Scientist: The target is a 5'-3' exonuclease domain-containing protein from Gammaproteobacteria, possibly just one domain of it, and the binder is an antibody Fv.

Target sequence: MAEQIIDYLALMGDASDNIPGVPKVGPKTAAKWLESYGNLEGVIANASAIKGKVGESLRDTLDQLWVFSNPWRQ

Starting Fv: VH: EVQLVESGGGLVQPGGSLRLSCAASGYNPRYRYYNWVRQAPGKGLEWVGWINTRSRETTYAADFKRRFTFSLDTSKSTAYLQMNSLRAEDTAVYYCAKGVRFAGGTGQLLVVWGQGTLVTVSS VL: DIQMTQSPSSLSASVGDRVTITCSASQDIGDYLNWYQQKPGKAPKVLIYFADVLESGVPSRFSGSGSGTDFTLTISSLQPEDFATYYCQQSYSSPSTFGQGTKVEIK

Computed backbone of the complex, before any changes:
């Protein structure tokens, strides 16, 4: 069960755990993606469709996002 | 679902001490911080400070630094606020809240709040 | 410390009215502005974060706007359950300071 705030932490970064988030992604881009794709899992699943340098950053960060989204599986 | 319940409030004389508890049920490893926020009767919210549940690092608002101490008992999923040298102006409802800290800032969003516990400091 | 100033301190409005509450920061806080709702006798709950992102389950009549130093919370059509005090809070810098609150009363 993912909470909306936790999806924002994943994308933007979690300063308390030195998790940098997706480079070049701030609150506005994170909000756009979560609105378009529902949740972090949806953003990950649709990463190939996102254009531009922020899309490249997302695709380069997918392993980190997977680990962040599934803390119970580590 | 994370839930927080504060306890330990009550009536205490000026100069006295009191320890508040914040018991958590449920778990989310991404909510790293217990924050304490107080509200004097009829007044607004005042941040007291926080403790990081992993590192145990603490930060206190300047007005409380000498008199208030945070601690944790991780085996009981409980945070504590030790208040010493209490004054009448410390009369308030004390809330605990779980917070998160986003990159780009040092402040916190306070996501989950307890119901509060009343502390009355009076002769 | 960053000072947060809300306006007005209180207001009365009728059900169905559009309500606007403002919050000003003493320095640039970017989008790190959150709004909380507190009903009488209850703890605050987060309503909006990052100036304009609604928390899950918050009705769409609530909206936020602004960036930098000036921010607005709007209730597009006030409902009886919106009786509450609203607080802005900056999460840009520690200590995470709150505005003094705006009490909304329904007439």
């Amino acid at each position: 069960m993912a909470e909306q705030i936790i999806d924002y932490l994943a994308l933007m970064g979690d300063a308390s755990d030195n998790i940098p988030g997706v480079p070049k992604v701030g609150p506005k881009t994170a909000a756009k993606w979560l609105e378009s794709y529902g949740n972090l899992e949806g953003v990950i699943a649709n990463a190939s469709a996102i254009k531009g340098k922020v899309g490249e950053s997302l695709r380069d960060t997918l392993d980190q996002l997977w680990v962040f989204s599934n803390p119970w599986r580590q | 679902e994370v839930q927080l319940v504060e306890s330990g409030g009550g009536l205490v004389q000026p100069g006295g001490s009191l320890r508040l508890s914040c018991a958590a049920s449920g778990y989310n490893p991404r909510y790293r911080y217990y924050n304490w926020v107080r509200q004097a009767p009829g007044k607004g919210l005042e941040w007291v400070g926080w403790i990081n549940t992993r590192s145990r690092e603490t930060t206190y608002a300047a007005d409380f630094k000498r008199r208030f101490t945070f601690s944790l008992d991780t085996s009981k999923s409980t945070a504590y606020l030790q208040m010493n040298s209490l004054r009448a102006e410390d009369t308030a409802v004390y809330y605990c809240a779980k917070g998160v800290r986003f990159a780009g800032g040092t402040g916190q969003l306070l996501v989950v709040w307890g119901q509060g516990t009343l502390v009355t400091v009076s002769s | 410390d960053i000072q947060m100033t809300q306006s007005p301190s209180s207001l009365s409005a009728s059900v169905g009215d559009r309500v606007t509450i403002t919050c000003s920061a003493s320095q640039d806080i970017g989008d790190y502005l959150n709004w909380y709702q507190q009903k009488p006798g209850k703890a605050p709950k987060v309503l909006i974060y990052f100036a304009d992102v609604l928390e899950s389950g918050v009705p769409s009549r609530f909206s936020g706007s602004g960036s930098g130093t000036d921010f607005t919370l709007t209730i597009s059509s006030l409902q009886p359950e919106d009786f509450a005090t609203y607080y802005c809070q900056q999460s840009y810098s520690s200590p995470s300071t709150f505005g003094q609150g705006t009490k909304v009363e329904i007439k």

Where is the site?

Colleague: It spans a largely hydrophobic helical face, including I5, I6, Y8, L9, M12 and F68, and a polar loop from G13 to D17. Every structure and binding outcome here is computed, and nothing is measured. H: and L: mark the heavy and light chains, each numbered sequentially, and unprefixed residues are the target's.

Scientist: What happens with R to H at position H:30 in CDR-H1, together with R to K at position H:54 in CDR-H2?

Colleague: H:R30 lies against I6 and F68, hydrogen bonding to the F68 backbone, while H:R54 forms a salt bridge with D17. The pair is predicted to be advantageous and becomes the parent sequence. The histidine touches I6, F68 and P71, the lysine has no lasting contact, and H:Y33 now hydrogen bonds to D17. A compact ring may suit that hydrophobic patch, but neither substitution can be credited alone.

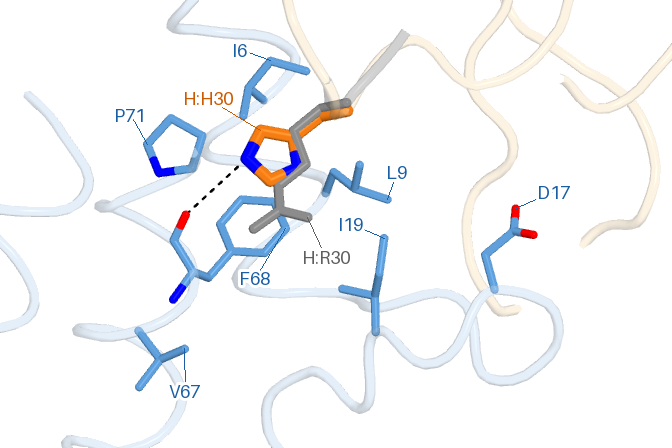
R to H at position H:30 near I6, F68 and P71, with the old side chain gray, the new one orange and target residues blue. Each close-up shows one of several predicted models, with close polar atoms joined by dashes; the description keeps to bonds found in a majority of the models.

Scientist: And I to V at position L:29, in CDR-L1?

Colleague: The isoleucine has no steady contact with the target. Shortening it is predicted to be tolerated, without gain, so the parent sequence stays. Valine is also out of contact, which probably explains the indifference.

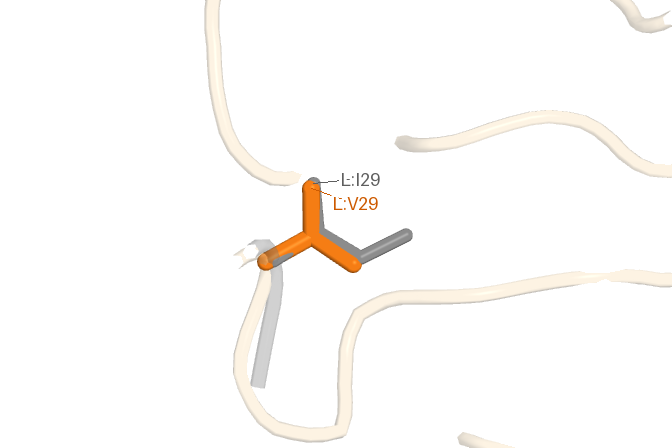
I to V at position L:29, with no target residue close enough to show.

Scientist: What about H to F at position H:30?

Colleague: The histidine rests on I6, F68 and P71. Phenylalanine is predicted to be tolerated, no more. It reaches L9 and I19 but leaves P71, and neighboring H:P29 loses P71 too, so the new packing may merely offset the old.

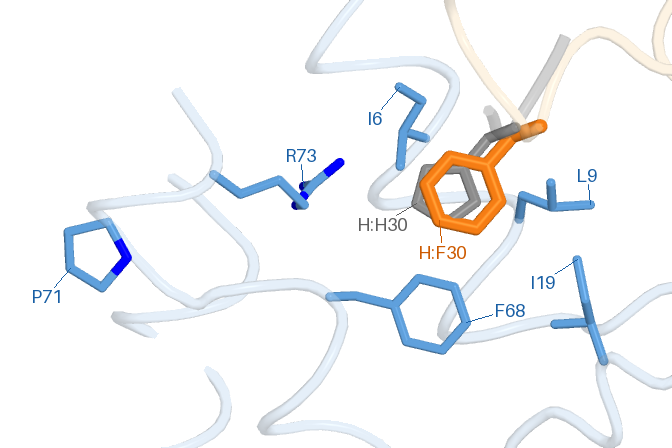
H to F at position H:30, among I6, L9, I19, F68 and P71.

Scientist: How does Y to K at position H:31, in CDR-H1, fare?

Colleague: That tyrosine leans on A2 and I6. The substitution is predicted to be severely damaging. No reliable binding arrangement emerges, so there are no new contacts to read. A flexible, charged chain is plausibly a poor cover for these nonpolar residues.

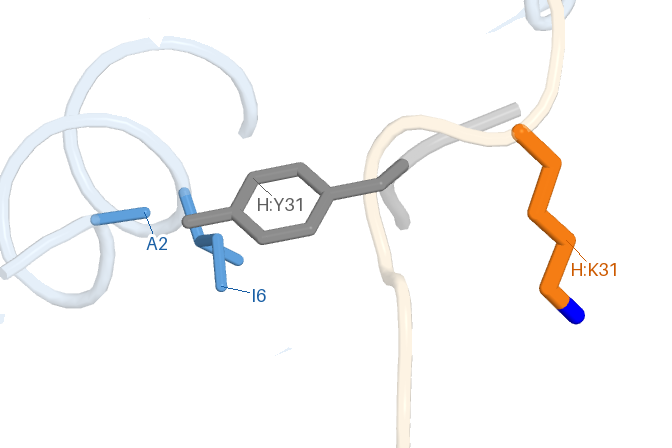
Y to K at position H:31, beside A2 and I6.

Scientist: In the same loop, what of P to G at position H:29 with Y to K at position H:33?

Colleague: H:P29 touches P71, and H:Y33 both contacts and hydrogen bonds to D17. Together the changes are predicted to be highly damaging, leaving the Fv with no dependable placement. Glycine may loosen the loop and lysine removes an aromatic ring, but their effects cannot be separated.

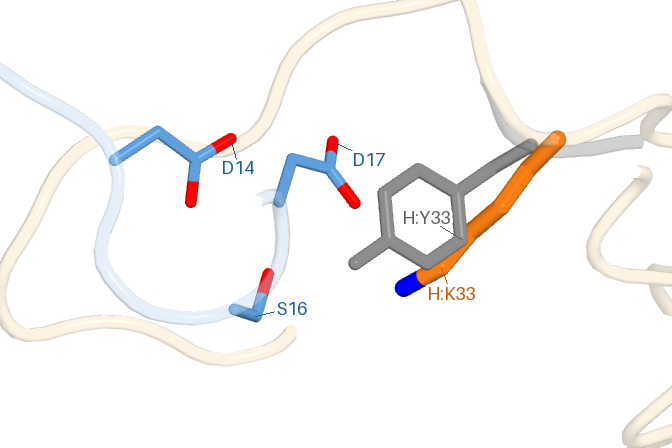
Y to K at position H:33, near D14, S16 and D17.

Scientist: Take Y to D at position H:31 with F to D at position H:102, in CDR-H3.

Colleague: H:Y31 covers A2 and I6, while H:F102 sits on Y8, L9 and M12. This variant is predicted to be very damaging, and the complex cannot be modelled with confidence. Either aspartate could be responsible, since burying a carboxylate against hydrophobic side chains is costly.

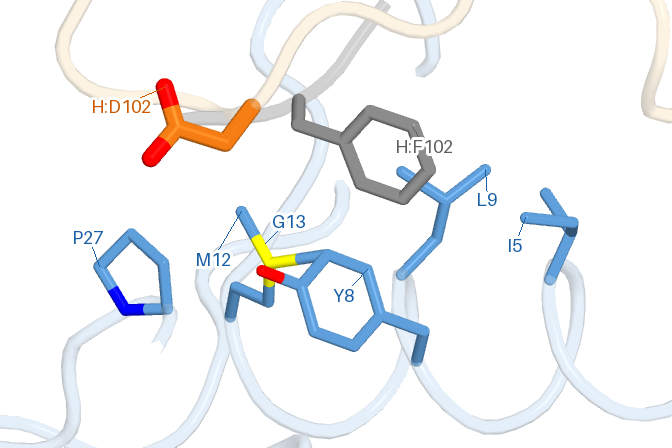
F to D at position H:102, facing I5, Y8, L9 and M12.

Scientist: What follows from R to Q at position H:101 in CDR-H3, plus S to T at position L:56 in CDR-L2?

Colleague: The arginine forms salt bridges with D14 and D17, and the serine touches M1. The combination is predicted to be tolerated, with no real change. Glutamine rests on A15 and makes a backbone-to-backbone hydrogen bond with it, while threonine grazes Q4. H:R32 picks up a salt bridge with D17, which may compensate.

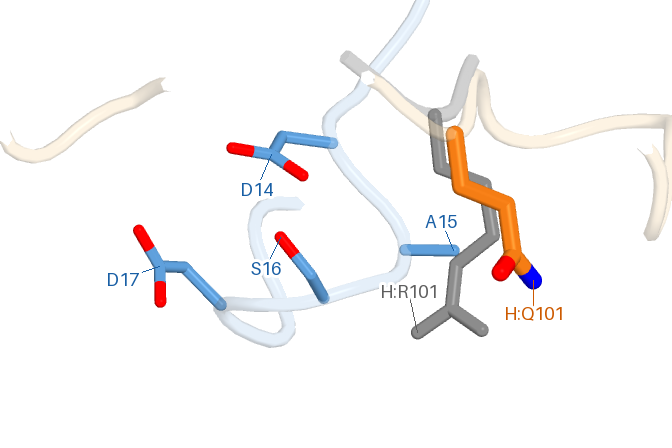
R to Q at position H:101, alongside D14, A15, S16 and D17.

Scientist: And H to L at position H:30?

Colleague: The parent sequence still has histidine against I6, F68 and P71. Leucine is predicted to be tolerated and is not kept. It trades P71 for I19, suggesting that the patch accepts an aliphatic side chain as readily as a ring.

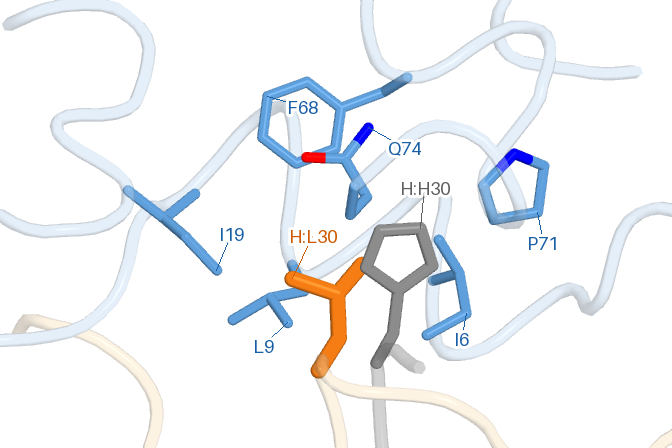
H to L at position H:30, near I6, I19, F68 and P71.

Scientist: What does G to V at position H:105, in CDR-H3, do?

Colleague: The glycine makes no sustained target contact. Valine is predicted to be advantageous, and this variant becomes the parent sequence. It too stays off the target, but H:Y31 gains a hydrogen bond to E3, while H:R32 and H:Y33 lose theirs to D17. The contacts don't explain the gain, though valine might restrict the loop's flexibility.

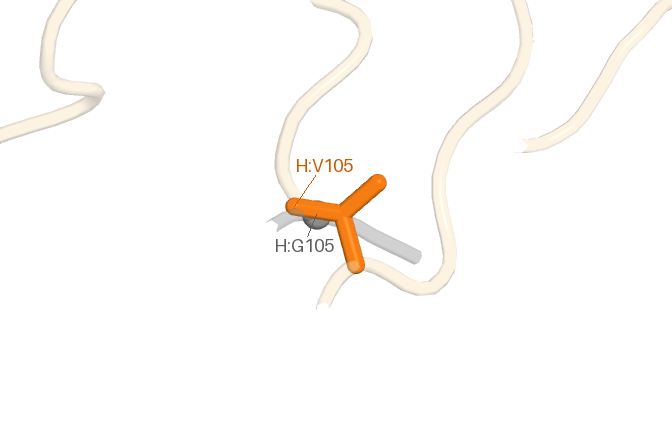
G to V at position H:105, with no target residue within drawing range.

Scientist: How about K to R at position H:54, with Y to D at position L:92 in CDR-L3?

Colleague: The lysine only brushes D17, and the tyrosine has no regular contact. These substitutions are predicted to be tolerated, leaving the parent sequence in place. Arginine restores the salt bridge with D17, and aspartate stays clear of the target. The bridge may be worth little, as is common for solvent-exposed ones.

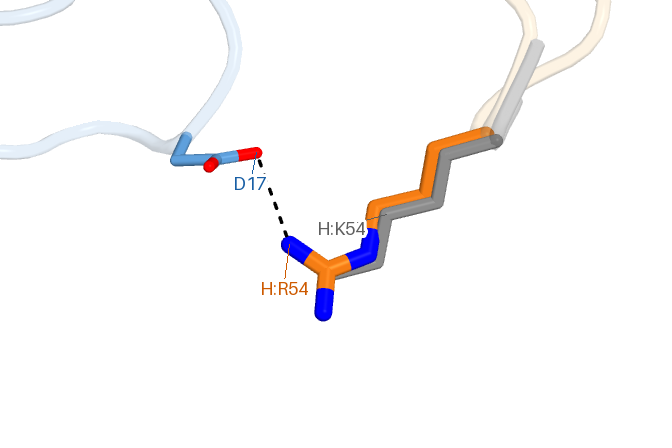
K to R at position H:54, near D17.

Scientist: Consider D to E at position L:31 in CDR-L1, with Y to D at position L:49 in the framework.

Colleague: L:D31 lies against P27 and K28. L:Y49 contacts Q4, I5 and Y8, and hydrogen bonds to Q4. The variant is predicted to be damaging. Glutamate keeps the P27 and K28 contacts, but the new aspartate scarcely reaches Q4 and I5, and H:Y31 loses E3 and I6. Removal of the ring is the likelier cause, though it isn't isolated.

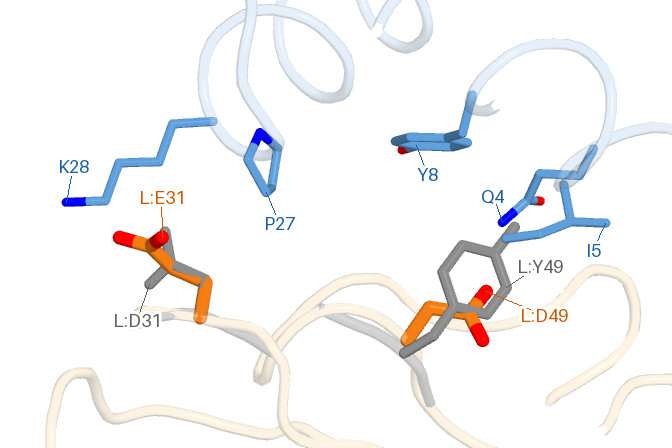
Y to D at position L:49 and D to E at position L:31, with Q4, I5, Y8, P27 and K28.

Scientist: What about H to I at position H:30?

Colleague: Histidine now touches I6 and F68. Isoleucine is predicted to be tolerated, again without benefit. It meets I6, L9 and W72, while H:Y31 slips off E3 and I6. The patch appears to accommodate several shapes about equally.

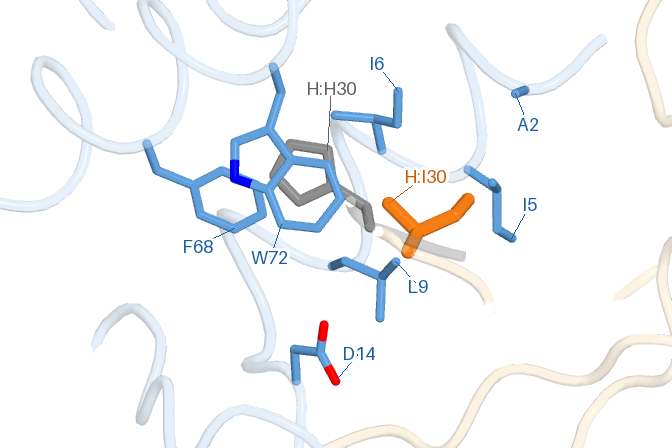
H to I at position H:30, among I6, L9, F68 and W72.

Scientist: And F to Y at position L:50, in CDR-L2?

Colleague: The phenylalanine nestles against Y8, M12 and P27. Adding the hydroxyl is predicted to be strongly damaging. Tyrosine keeps Y8 and P27 but loses M12. L:Y32 also loses M12, L:D31 loses P27, and H:F102 loses I5. This snug nonpolar spot probably cannot take a hydroxyl without disturbing the surrounding packing.

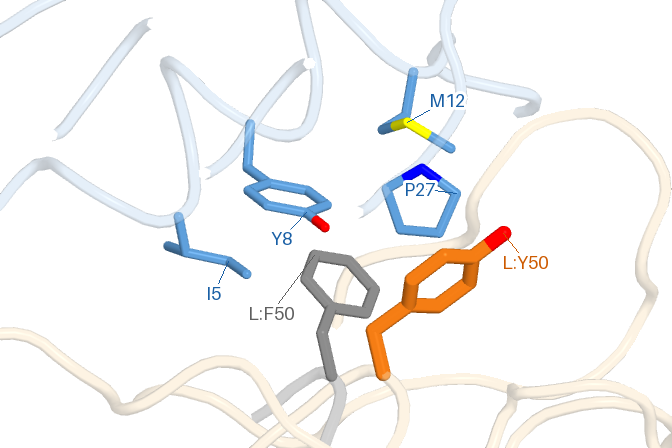
F to Y at position L:50, against Y8, M12 and P27.

Scientist: In that loop, what of L to R at position L:54?

Colleague: The leucine hydrogen bonds to Q4 through its backbone. Arginine is predicted to be tolerated, with no advantage. The same bond persists, presumably because it doesn't depend on the side chain.

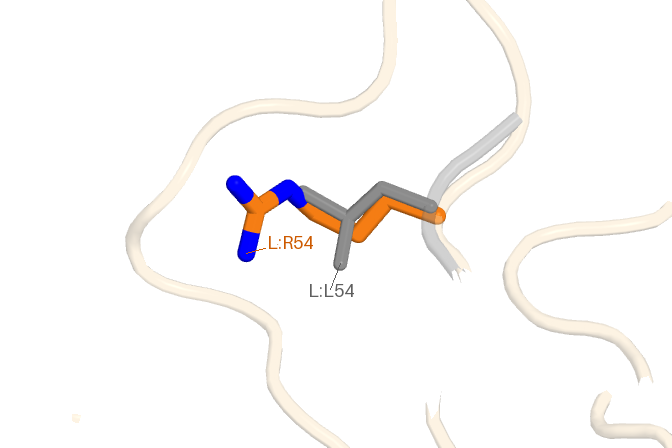
L to R at position L:54, with no target residue drawn.

Scientist: How does F to K at position H:102 turn out?

Colleague: Here the ring spans I5, Y8, L9 and M12. Replacing it is predicted to be severely damaging. Lysine retains only L9 and M12, and nearby light-chain contacts with M12 and P27 are lost. Its hydrocarbon stem likely cannot stand in for a broad, uncharged ring, which also fits the earlier aspartate variant.

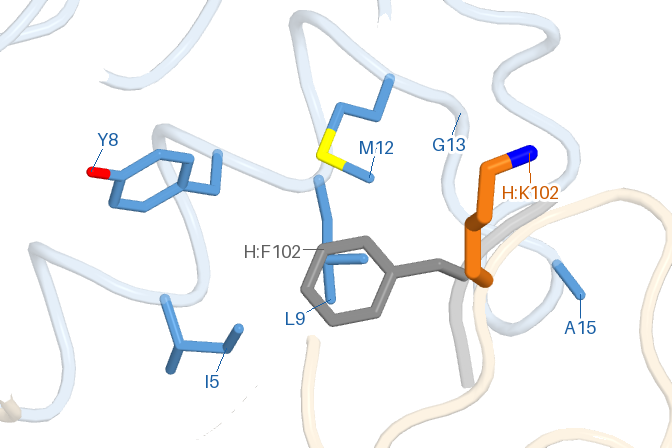
F to K at position H:102, by I5, Y8, L9 and M12.

Scientist: What comes of Y to F at position H:33, with L to Y at position H:109 in CDR-H3?

Colleague: H:Y33 now rests on S16, and H:L109 on I5. The pair is predicted to be very damaging. Phenylalanine still touches S16, but the new tyrosine hardly meets I5, and H:Y31 shifts from E3 to A2. Tyrosine may be too bulky beside I5, although the missing hydroxyl at H:33 could also matter.

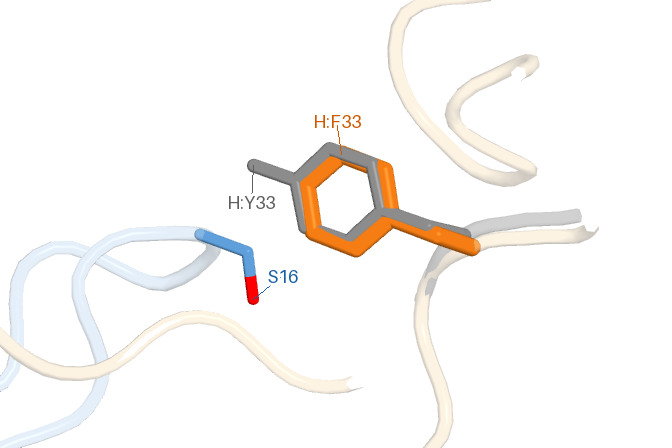
Y to F at position H:33, next to S16.

Scientist: And Y to R at position H:33?

Colleague: The tyrosine, again, lies on S16. On its own, this substitution is predicted to be damaging. Arginine hydrogen bonds to S16, but that apparently doesn't replace the tyrosine's packing. Positive charge near an acidic loop is no guarantee of improvement.

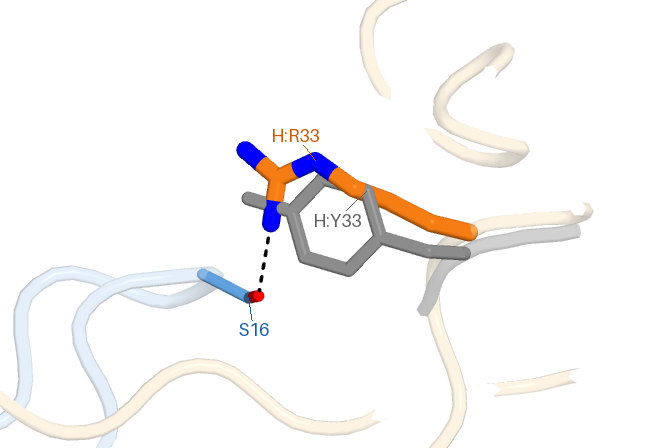
Y to R at position H:33, next to S16.

Scientist: What about N to H at position H:52, in CDR-H2?

Colleague: The asparagine just skims S16. Histidine is predicted to be tolerated and isn't carried forward. It hydrogen bonds to the S16 backbone, but may gain little because that bond replaces one with water.

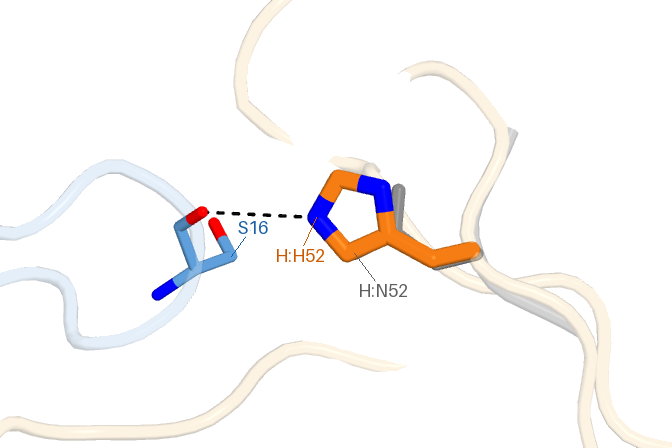
N to H at position H:52, near S16.

Scientist: Which design is best overall?

Colleague: The one with R to H at position H:30, R to K at position H:54 and G to V at position H:105. It is predicted to bind far better than the starting Fv, with moderate confidence in the modelled interface.

Final Fv: VH: EVQLVESGGGLVQPGGSLRLSCAASGYNPHYRYYNWVRQAPGKGLEWVGWINTKSRETTYAADFKRRFTFSLDTSKSTAYLQMNSLRAEDTAVYYCAKGVRFAGVTGQLLVVWGQGTLVTVSS VL: DIQMTQSPSSLSASVGDRVTITCSASQDIGDYLNWYQQKPGKAPKVLIYFADVLESGVPSRFSGSGSGTDFTLTISSLQPEDFATYYCQQSYSSPSTFGQGTKVEIK

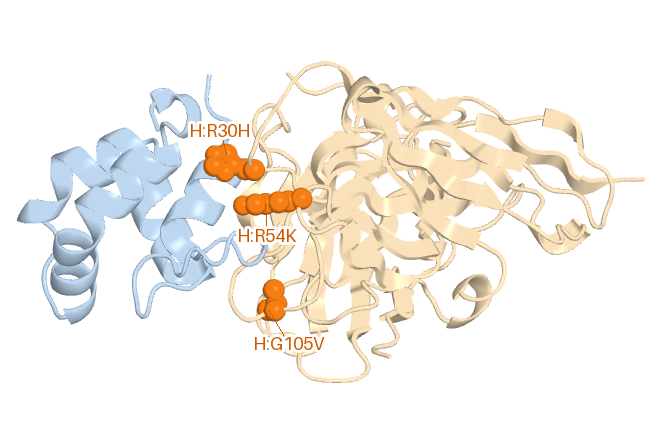
The final complex, with the target pale blue, the binder pale orange and side chains that differ from the start as orange spheres.

Scientist: So what does this target want from a binder?

Colleague: The predictions favor aromatic cover for the helical face: phenylalanine at H:102 over I5, Y8, L9 and M12, phenylalanine at L:50 against Y8, M12 and P27, and tyrosine at H:31 by E3 and I6. They also favor tyrosine at H:33 beside S16, and valine over glycine at H:105. L:Y49 and H:L109, both on I5, look worth keeping, though each changes only in a paired variant. H:30 accepts histidine or a hydrophobic side chain, and L:54 contributes through its backbone. Added hydrogen bonds or salt bridges to S16 and D17 bring no evident predicted gain. The main things to avoid are charged replacements for the interface aromatics and a hydroxyl at L:50.